The target was the antibiotic biosynthesis monooxygenase domain protein from Leadbettera azotonutricia.

Target sequence: MKPCSCLLYLFSMLIRYNTAITLIRKDYMVKVIATNYLNPDKAKDAEPIFRELIAATRKEKGCIEYRLFKKNGEPGVYVFIEEWESQPILDKHMASEHFTRLIPQIDKFKIKDMGVQILEEFK

Starting nanobody, numbered sequentially along its chain: EVQLQASGGGFVQPGGSLRLSCAASGYTSSVYVIGWFRQAPGKEREFVSAIISYWRTTTYYADSVKGRFTISRDNSKNTVYLQMNSLRAEDTATYYCAPAVGKDADDLISRSGYWGQGTQVTVSS

Predicted starting complex, target first:
């Protein structure tokens, strides 16, 4: 049985993190805040592309949350609030067909580098 | 449209090392996943390695090359490298680089059907 592809996918990395018979050390949920800075005069033209990205991304296995917000008072600033089951799952998202096709189209509207924050839930 | 060109192939003895380069021509900031693939005569083209380069970098390797090959990207030169160490006769093939995409959770394939000319690697005593 293949309990999950993560065990087969990163076998060599599991050996490094397997300090006491533990199998996986990167199974924490990943919370992402991704801030996109678009040209305010053209940002509305990117919105259909964002909608397609969101719809496809929400169908991905392991996508817990994927929502886009317009930042009040800051035209052209769009903020993704994302949650993924694990870091390997998020990495697969960034290699997905919809991501690799749609993100370059959105990047044409950007006026500066995206801001990315990776968060851990306070428990 | 971005075109990727593989180079740096050559002849090398078993156990030797070689570094391949994948250089982009045209507009390059939009290619976030680049893969290396190879094809030996009479065999199907197979995945070798891939690098995801967006806000973080993640690398993937076929089981047959893990521990011997290292993929990297130099953003200042907009070039992806494949460092091949401990080369074996079975690594003999034409090597191609191409934009890649995940077919499913664990598989990466070429995004397009176009491969360019590739670069020949021959491992022979």

All structures and binding outcomes described here were computed predictions, and none was measured experimentally.

The first design combined Tyr54Trp in the nanobody's CDR2 with Arg111His in CDR3. Tyr54 had lain against the target's Met94, Phe99, Ile103 and Met114 and hydrogen-bonded to Lys110, while Arg111 had hydrogen-bonded to target Thr100 and touched Arg101. The pair was inferior by the score, so the starting nanobody remained the parent sequence. No reliable binding pose emerged. Losing either the tyrosine hydroxyl or the long reach of arginine could have contributed.

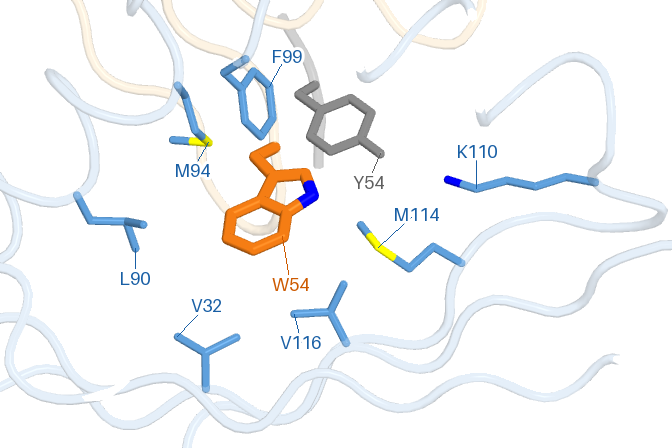
Tyr54Trp near target Met94, Phe99, Lys110 and Met114, with the old side chain gray, the new one orange and target residues blue. In every panel, a dashed line is a polar contact in that particular model; a bond that most other predictions lack is treated as absent in the text.

Ser30Leu in CDR1 came next, with Val101Asp in CDR3. The serine had rested on target Pro104, and the valine on target Ser96 and Glu97. By the score, this design was far inferior to the parent sequence. Its placement on the target was uncertain, although putting a carboxylate beside Glu97 may have caused repulsion.

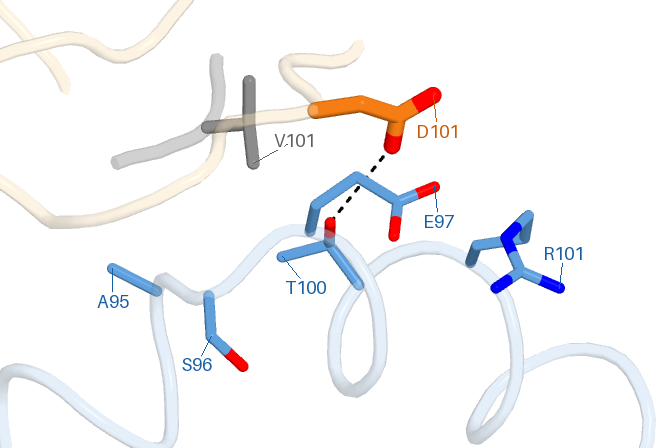
Val101Asp beside target Ala95, Ser96, Glu97, Thr100 and Arg101.

Tyr32Asp removed a CDR1 ring that had covered target Ile103 and Pro104 and hydrogen-bonded to target Asp107. The score was about level, and the parent sequence was kept. The aspartate found no lasting partner, but the binder's Ser30 picked up a hydrogen bond to Asp107 and its Val31 met target Phe99 and Thr100. These neighbours may have compensated both for the ring and for a few contacts lost in CDR2 and CDR3.

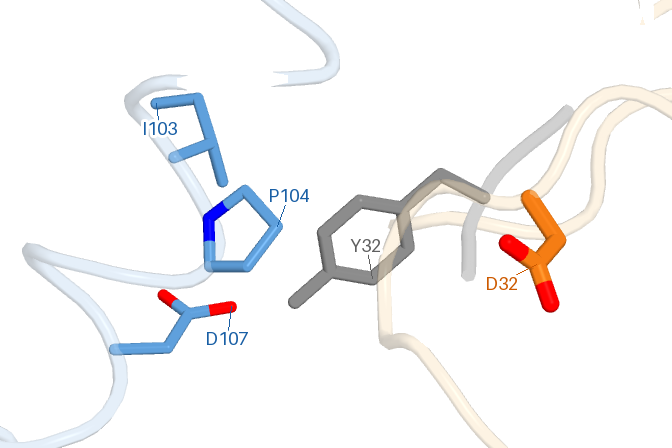
Tyr32Asp with target Ile103, Pro104 and Asp107.

Tyr32Leu and Tyr54Val together replaced the tyrosine over target Ile103 and Pro104 and the one against target Met94, Phe99, Ile103 and Met114. The result was far inferior by the score, and the complex could not be modelled with confidence. Both replacements were hydrophobic, but they were smaller and lacked hydroxyls, so they probably could not reproduce the packing or the hydrogen bonds to target Asp107 and Lys110.

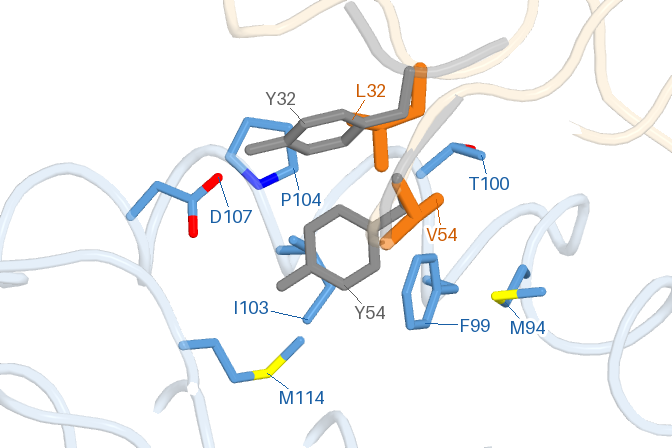
Tyr54Val and Tyr32Leu among target Met94, Phe99, Ile103, Pro104 and Asp107.

Another design paired Ser30Gly, beside target Pro104, with Gly102Tyr in CDR3, where the glycine had made only a backbone hydrogen bond with target Ala95. It proved far superior by the score and became the parent sequence. Tyr102 kept that bond and laid its ring against target Lys92 and Ala95, while Gly30 only grazed Thr100 and Pro104. The binder's Tyr54 also gained a hydrogen bond to target Asp107. Added packing where there had been no side chain seemed the likelier cause, though this design alone could not separate the mutations.

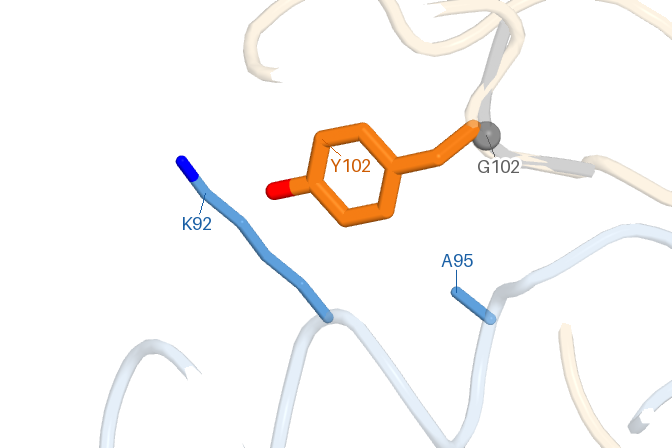
Gly102Tyr with target Lys92 and Ala95.

Thr58Val in CDR2 was then combined with Asp107Thr in the binder's CDR3. Thr58 had touched and hydrogen-bonded to target Asp91, whereas the binder's Asp107 had no persistent contact. This design was superior by the score, and both mutations were carried forward. Val58 still touched Asp91 without the hydrogen bond, Thr107 stayed clear of the target, and the binder's Ile52 reached target Met94. The hydrogen bond was apparently dispensable, but the contacts did not reveal which mutation helped.

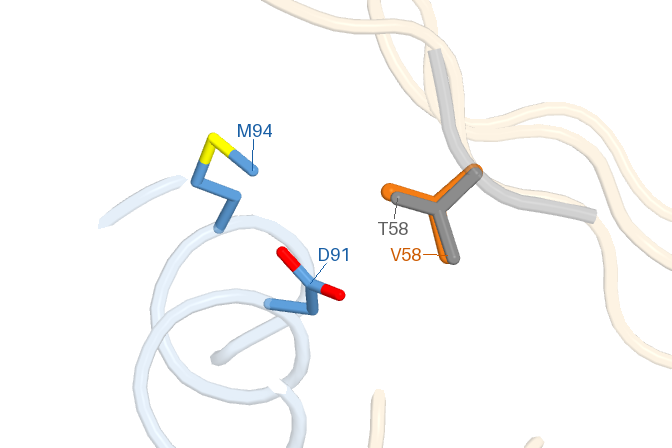
Thr58Val beside target Asp91 and Met94.

Tyr32Trp enlarged the ring that sat on target Ile103 and Pro104 and bonded to target Asp107. The score marked it as inferior to the parent sequence. Tryptophan touched more of the target, adding Phe99, Thr100 and a hydrogen bond to the Met94 backbone. However, the binder's Tyr54 lost Ile103 and Lys110, and its Trp55 lost Ile118, suggesting that the indole made room for itself at the expense of CDR2.

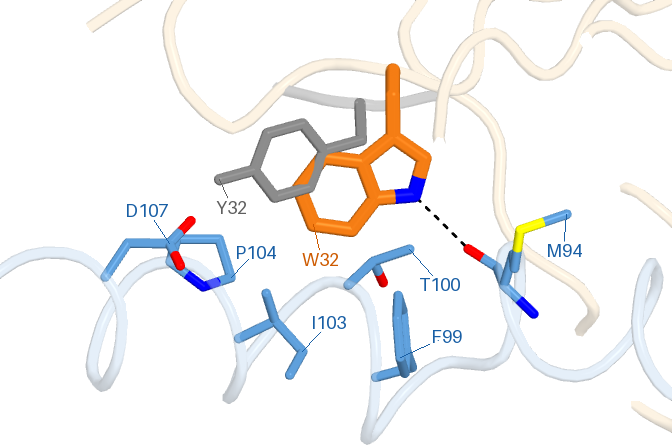
Tyr32Trp among target Met94, Phe99, Thr100, Ile103 and Pro104.

Val33Phe altered a small CDR1 side chain that rested on target Ala95. This single mutation was far inferior by the score. The phenylalanine touched Ala95 and Thr100, but the binder's Tyr32 left target Pro104 and Asp107 for Met94 and Phe99, and its Tyr54 lost Met94. The space at position 33 was probably too tight to accept a ring without displacing its neighbours.

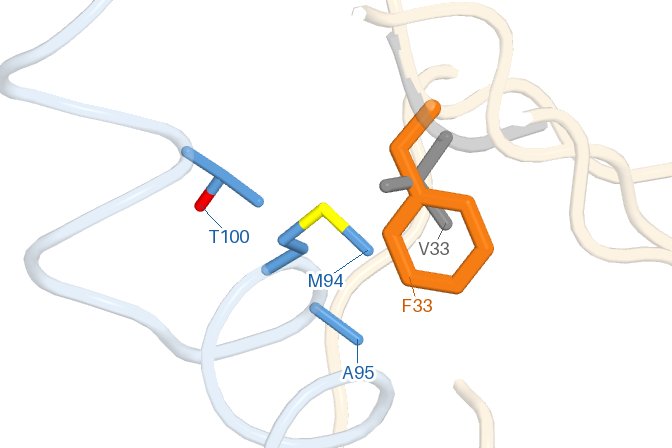
Val33Phe with target Met94, Ala95 and Thr100.

Gly30Lys put a long, charged side chain where glycine had only brushed target Pro104. By the score, the design was inferior. Lysine made the same glancing contact and found no acidic partner, so the contacts offered no clear explanation for the decline.

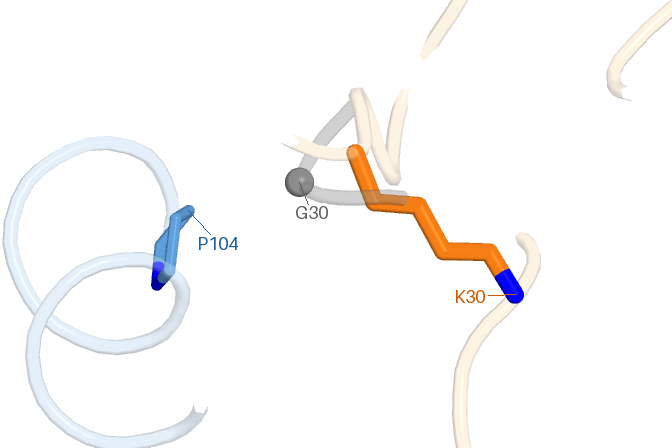
Gly30Lys near target Pro104.

Gly30Ser restored the original residue at that lightly touching position, while Tyr102Phe removed the hydroxyl from the ring on target Lys92 and Ala95. The score was essentially unchanged, and neither mutation was adopted. Ser30 settled against target Pro104 again, and Phe102 kept the tyrosine's packing and backbone bond. This pointed to the ring at 102, more than the glycine at 30, as the source of the earlier large gain.

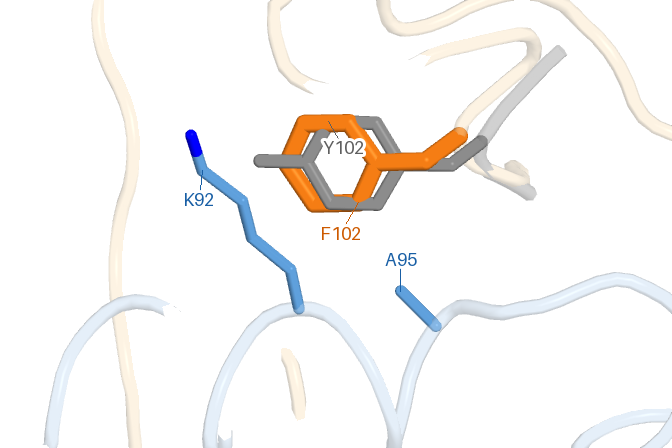
Tyr102Phe against target Lys92 and Ala95.

Tyr54Leu and Val58Phe changed two CDR2 positions: the tyrosine in the target's hydrophobic patch around Met94, and the valine on target Asp91. Relative to the parent sequence, the design was far inferior by the score. Leu54 retained Met94 and Phe99 but lost Ile103, Met114 and the bond to Lys110, and Phe58 touched Met94 instead of Asp91. The binder's Ile52, Trp55 and Arg56 each lost contact with part of the target as well. An underfilled patch, crowding at 58, or both may have unsettled the loop.

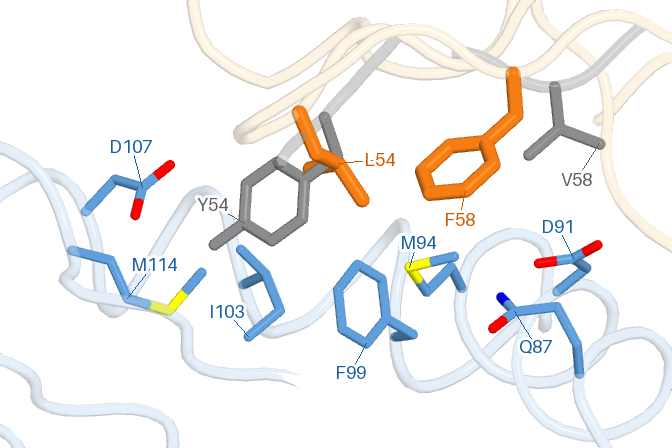
Tyr54Leu and Val58Phe among target Asp91, Met94, Phe99, Ile103 and Met114.

In CDR3, Asp106Asn was paired with Arg111Tyr. Asp106 had formed a salt bridge with target Lys92, and Arg111 had hydrogen-bonded to target Thr100 while lying close to the like charge of Arg101. The pair came out inferior by the score. Asn106 kept a hydrogen bond to Lys92, and Tyr111 merely skimmed Glu97, Thr100 and Arg101. Any relief of repulsion between the arginines was apparently outweighed by the diminished polar contacts.

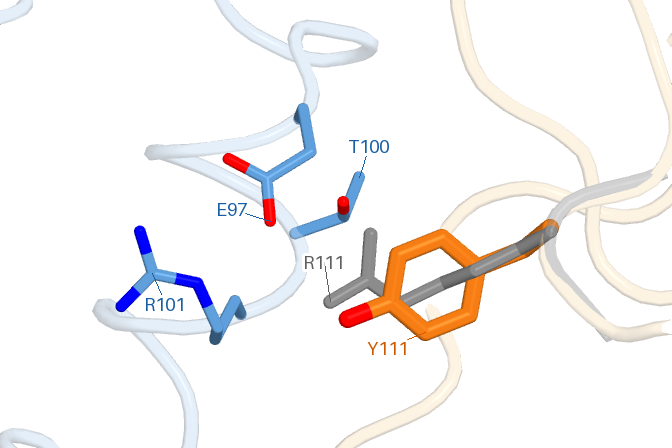
Arg111Tyr near target Glu97, Thr100 and Arg101.

Ser53Asn, at a CDR2 position with no stable target contact, was tested with Tyr102Phe, at the ring over target Lys92 and Ala95. The design roughly matched the parent sequence by the score and was not retained. Asn53 did not engage the target, and Phe102 again preserved the tyrosine's contacts, reinforcing the inference that the hydroxyl contributed little.

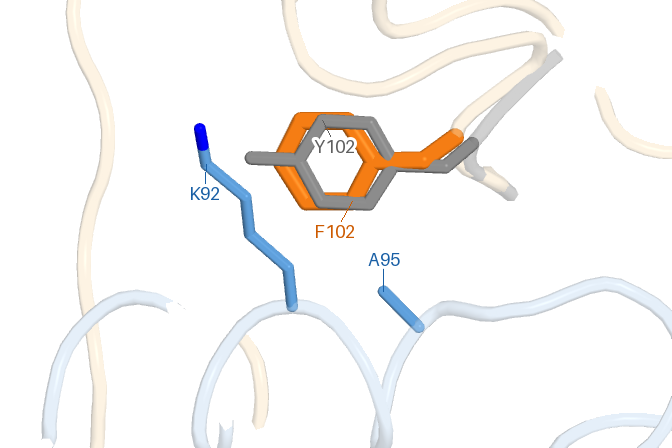
Tyr102Phe alongside target Lys92 and Ala95.

Tyr54Val and Trp55Tyr altered the adjacent aromatics of CDR2. Tyr54 had occupied its patch around target Met94 and Phe99, while Trp55 had spanned target Leu90, Met94, Met114, Val116 and Ile118. This combination was inferior by the score. Val54 reached only Met94 and Phe99. Tyr55 lost Ile118 but added target Val32, Ala34 and a hydrogen bond to Glu82, and the binder's Arg56 came off Met94. The new contacts may not have repaid the missing ring at 54, though the effect of Tyr55 alone remained unknown.

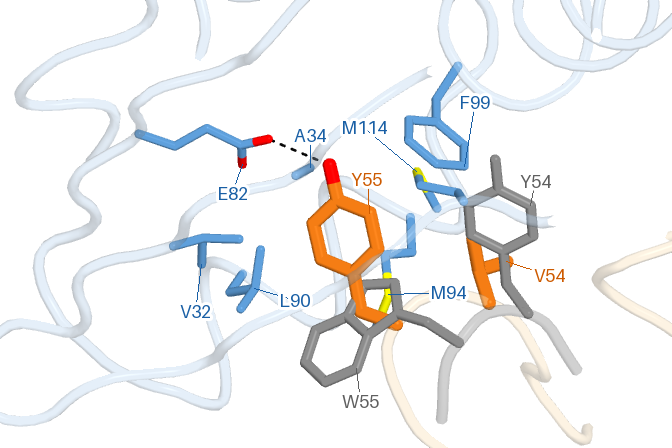
Trp55Tyr and Tyr54Val among target Val32, Ala34, Glu82, Met94 and Phe99.

Tyr54Met and Val58Lys replaced the ring that bonded to target Lys110 and the valine that touched target Asp91. The score placed this design as far inferior, and no dependable pose was obtained. Lysine could in principle have paired with Asp91, but a flexible methionine may have been a poor substitute for a flat ring with a polar tip.

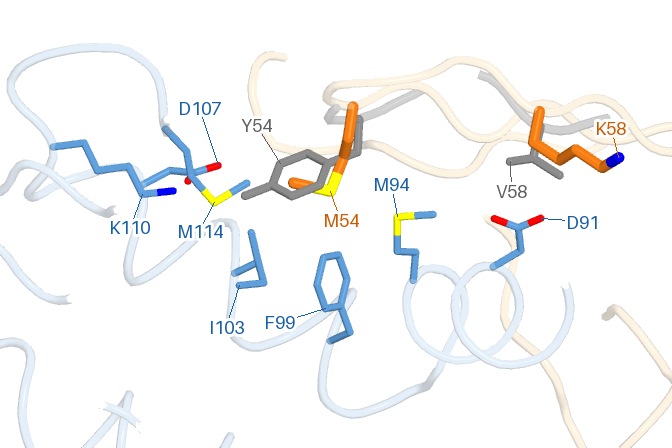
Tyr54Met and Val58Lys with target Asp91, Met94, Phe99, Lys110 and Met114.

Leu108Phe enlarged a CDR3 side chain that had only just reached target Ala95. Superior by the score, this design became the parent sequence. Phe108 sat properly against Ala95, and the binder's Val33 regained target Thr100, although its Val101 lost Ser96 and its Ala105 lost a backbone hydrogen bond to Lys92. The ring probably filled space that leucine had left open over the small alanine.

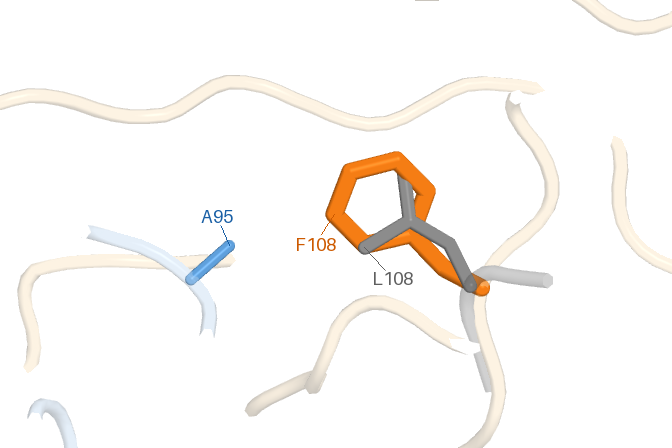
Leu108Phe beside target Ala95.

Trp55Met was then combined with Arg111Tyr. Trp55 had covered target Leu90, Met94, Met114, Val116 and Ile118, and in this parent sequence Arg111 made a salt bridge with target Glu97 in addition to its contacts with Thr100 and Arg101. The design was inferior by the score. Met55 lost Leu90 and Ile118, Tyr111 kept only Arg101, and the binder's Tyr32 and Arg56 lost Pro104 and Met94, respectively. Reduced hydrophobic coverage and lost polar bonds were both plausible causes.

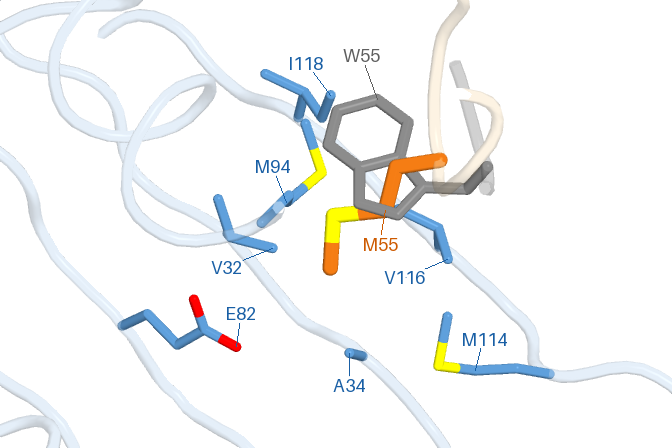
Trp55Met among target Met94, Met114, Val116 and Ile118.

The best design overall carried Ser30Gly, Thr58Val, Gly102Tyr, Asp107Thr and Leu108Phe. It was far superior to the starting nanobody by the score, and its interface was predicted with confidence.

Final sequence: EVQLQASGGGFVQPGGSLRLSCAASGYTSGVYVIGWFRQAPGKEREFVSAIISYWRTVTYYADSVKGRFTISRDNSKNTVYLQMNSLRAEDTATYYCAPAVYKDADTFISRSGYWGQGTQVTVSS

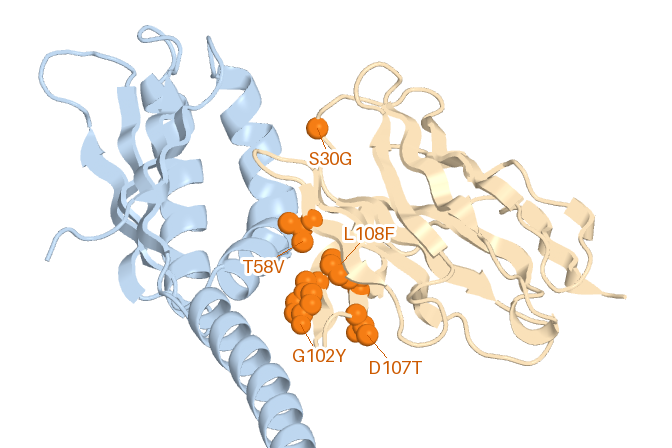
The whole final complex, with the target pale blue, the binder pale orange and the side chains that differ from the start as orange spheres.

Taken together, the predictions favored aromatic coverage of two areas of the target. One was the hydrophobic surface around Met94, Phe99 and Met114, occupied by the binder's Tyr54 and Trp55. Every design that replaced either was inferior, although each carried two mutations. The other was the helical surface at Lys92 and Ala95, which suited tyrosine or phenylalanine at binder position 102, with its backbone hydrogen bond intact, and phenylalanine at 108.

Around those rings, the favored designs kept complementary charges: binder Arg56 with target Asp91, binder Asp106 with target Lys92, and binder Arg111 with target Glu97, supported by a hydrogen bond to Thr100. Compact valines suited binder positions 33 and 58, glycine or serine served at 30, and position 32 tolerated aspartate in the starting nanobody. The predictions argued against extra bulk in CDR1, whether lysine at 30, tryptophan at 32 or especially phenylalanine at 33. Larger side chains appeared to help when they covered open surface and left the CDR2 aromatics in place.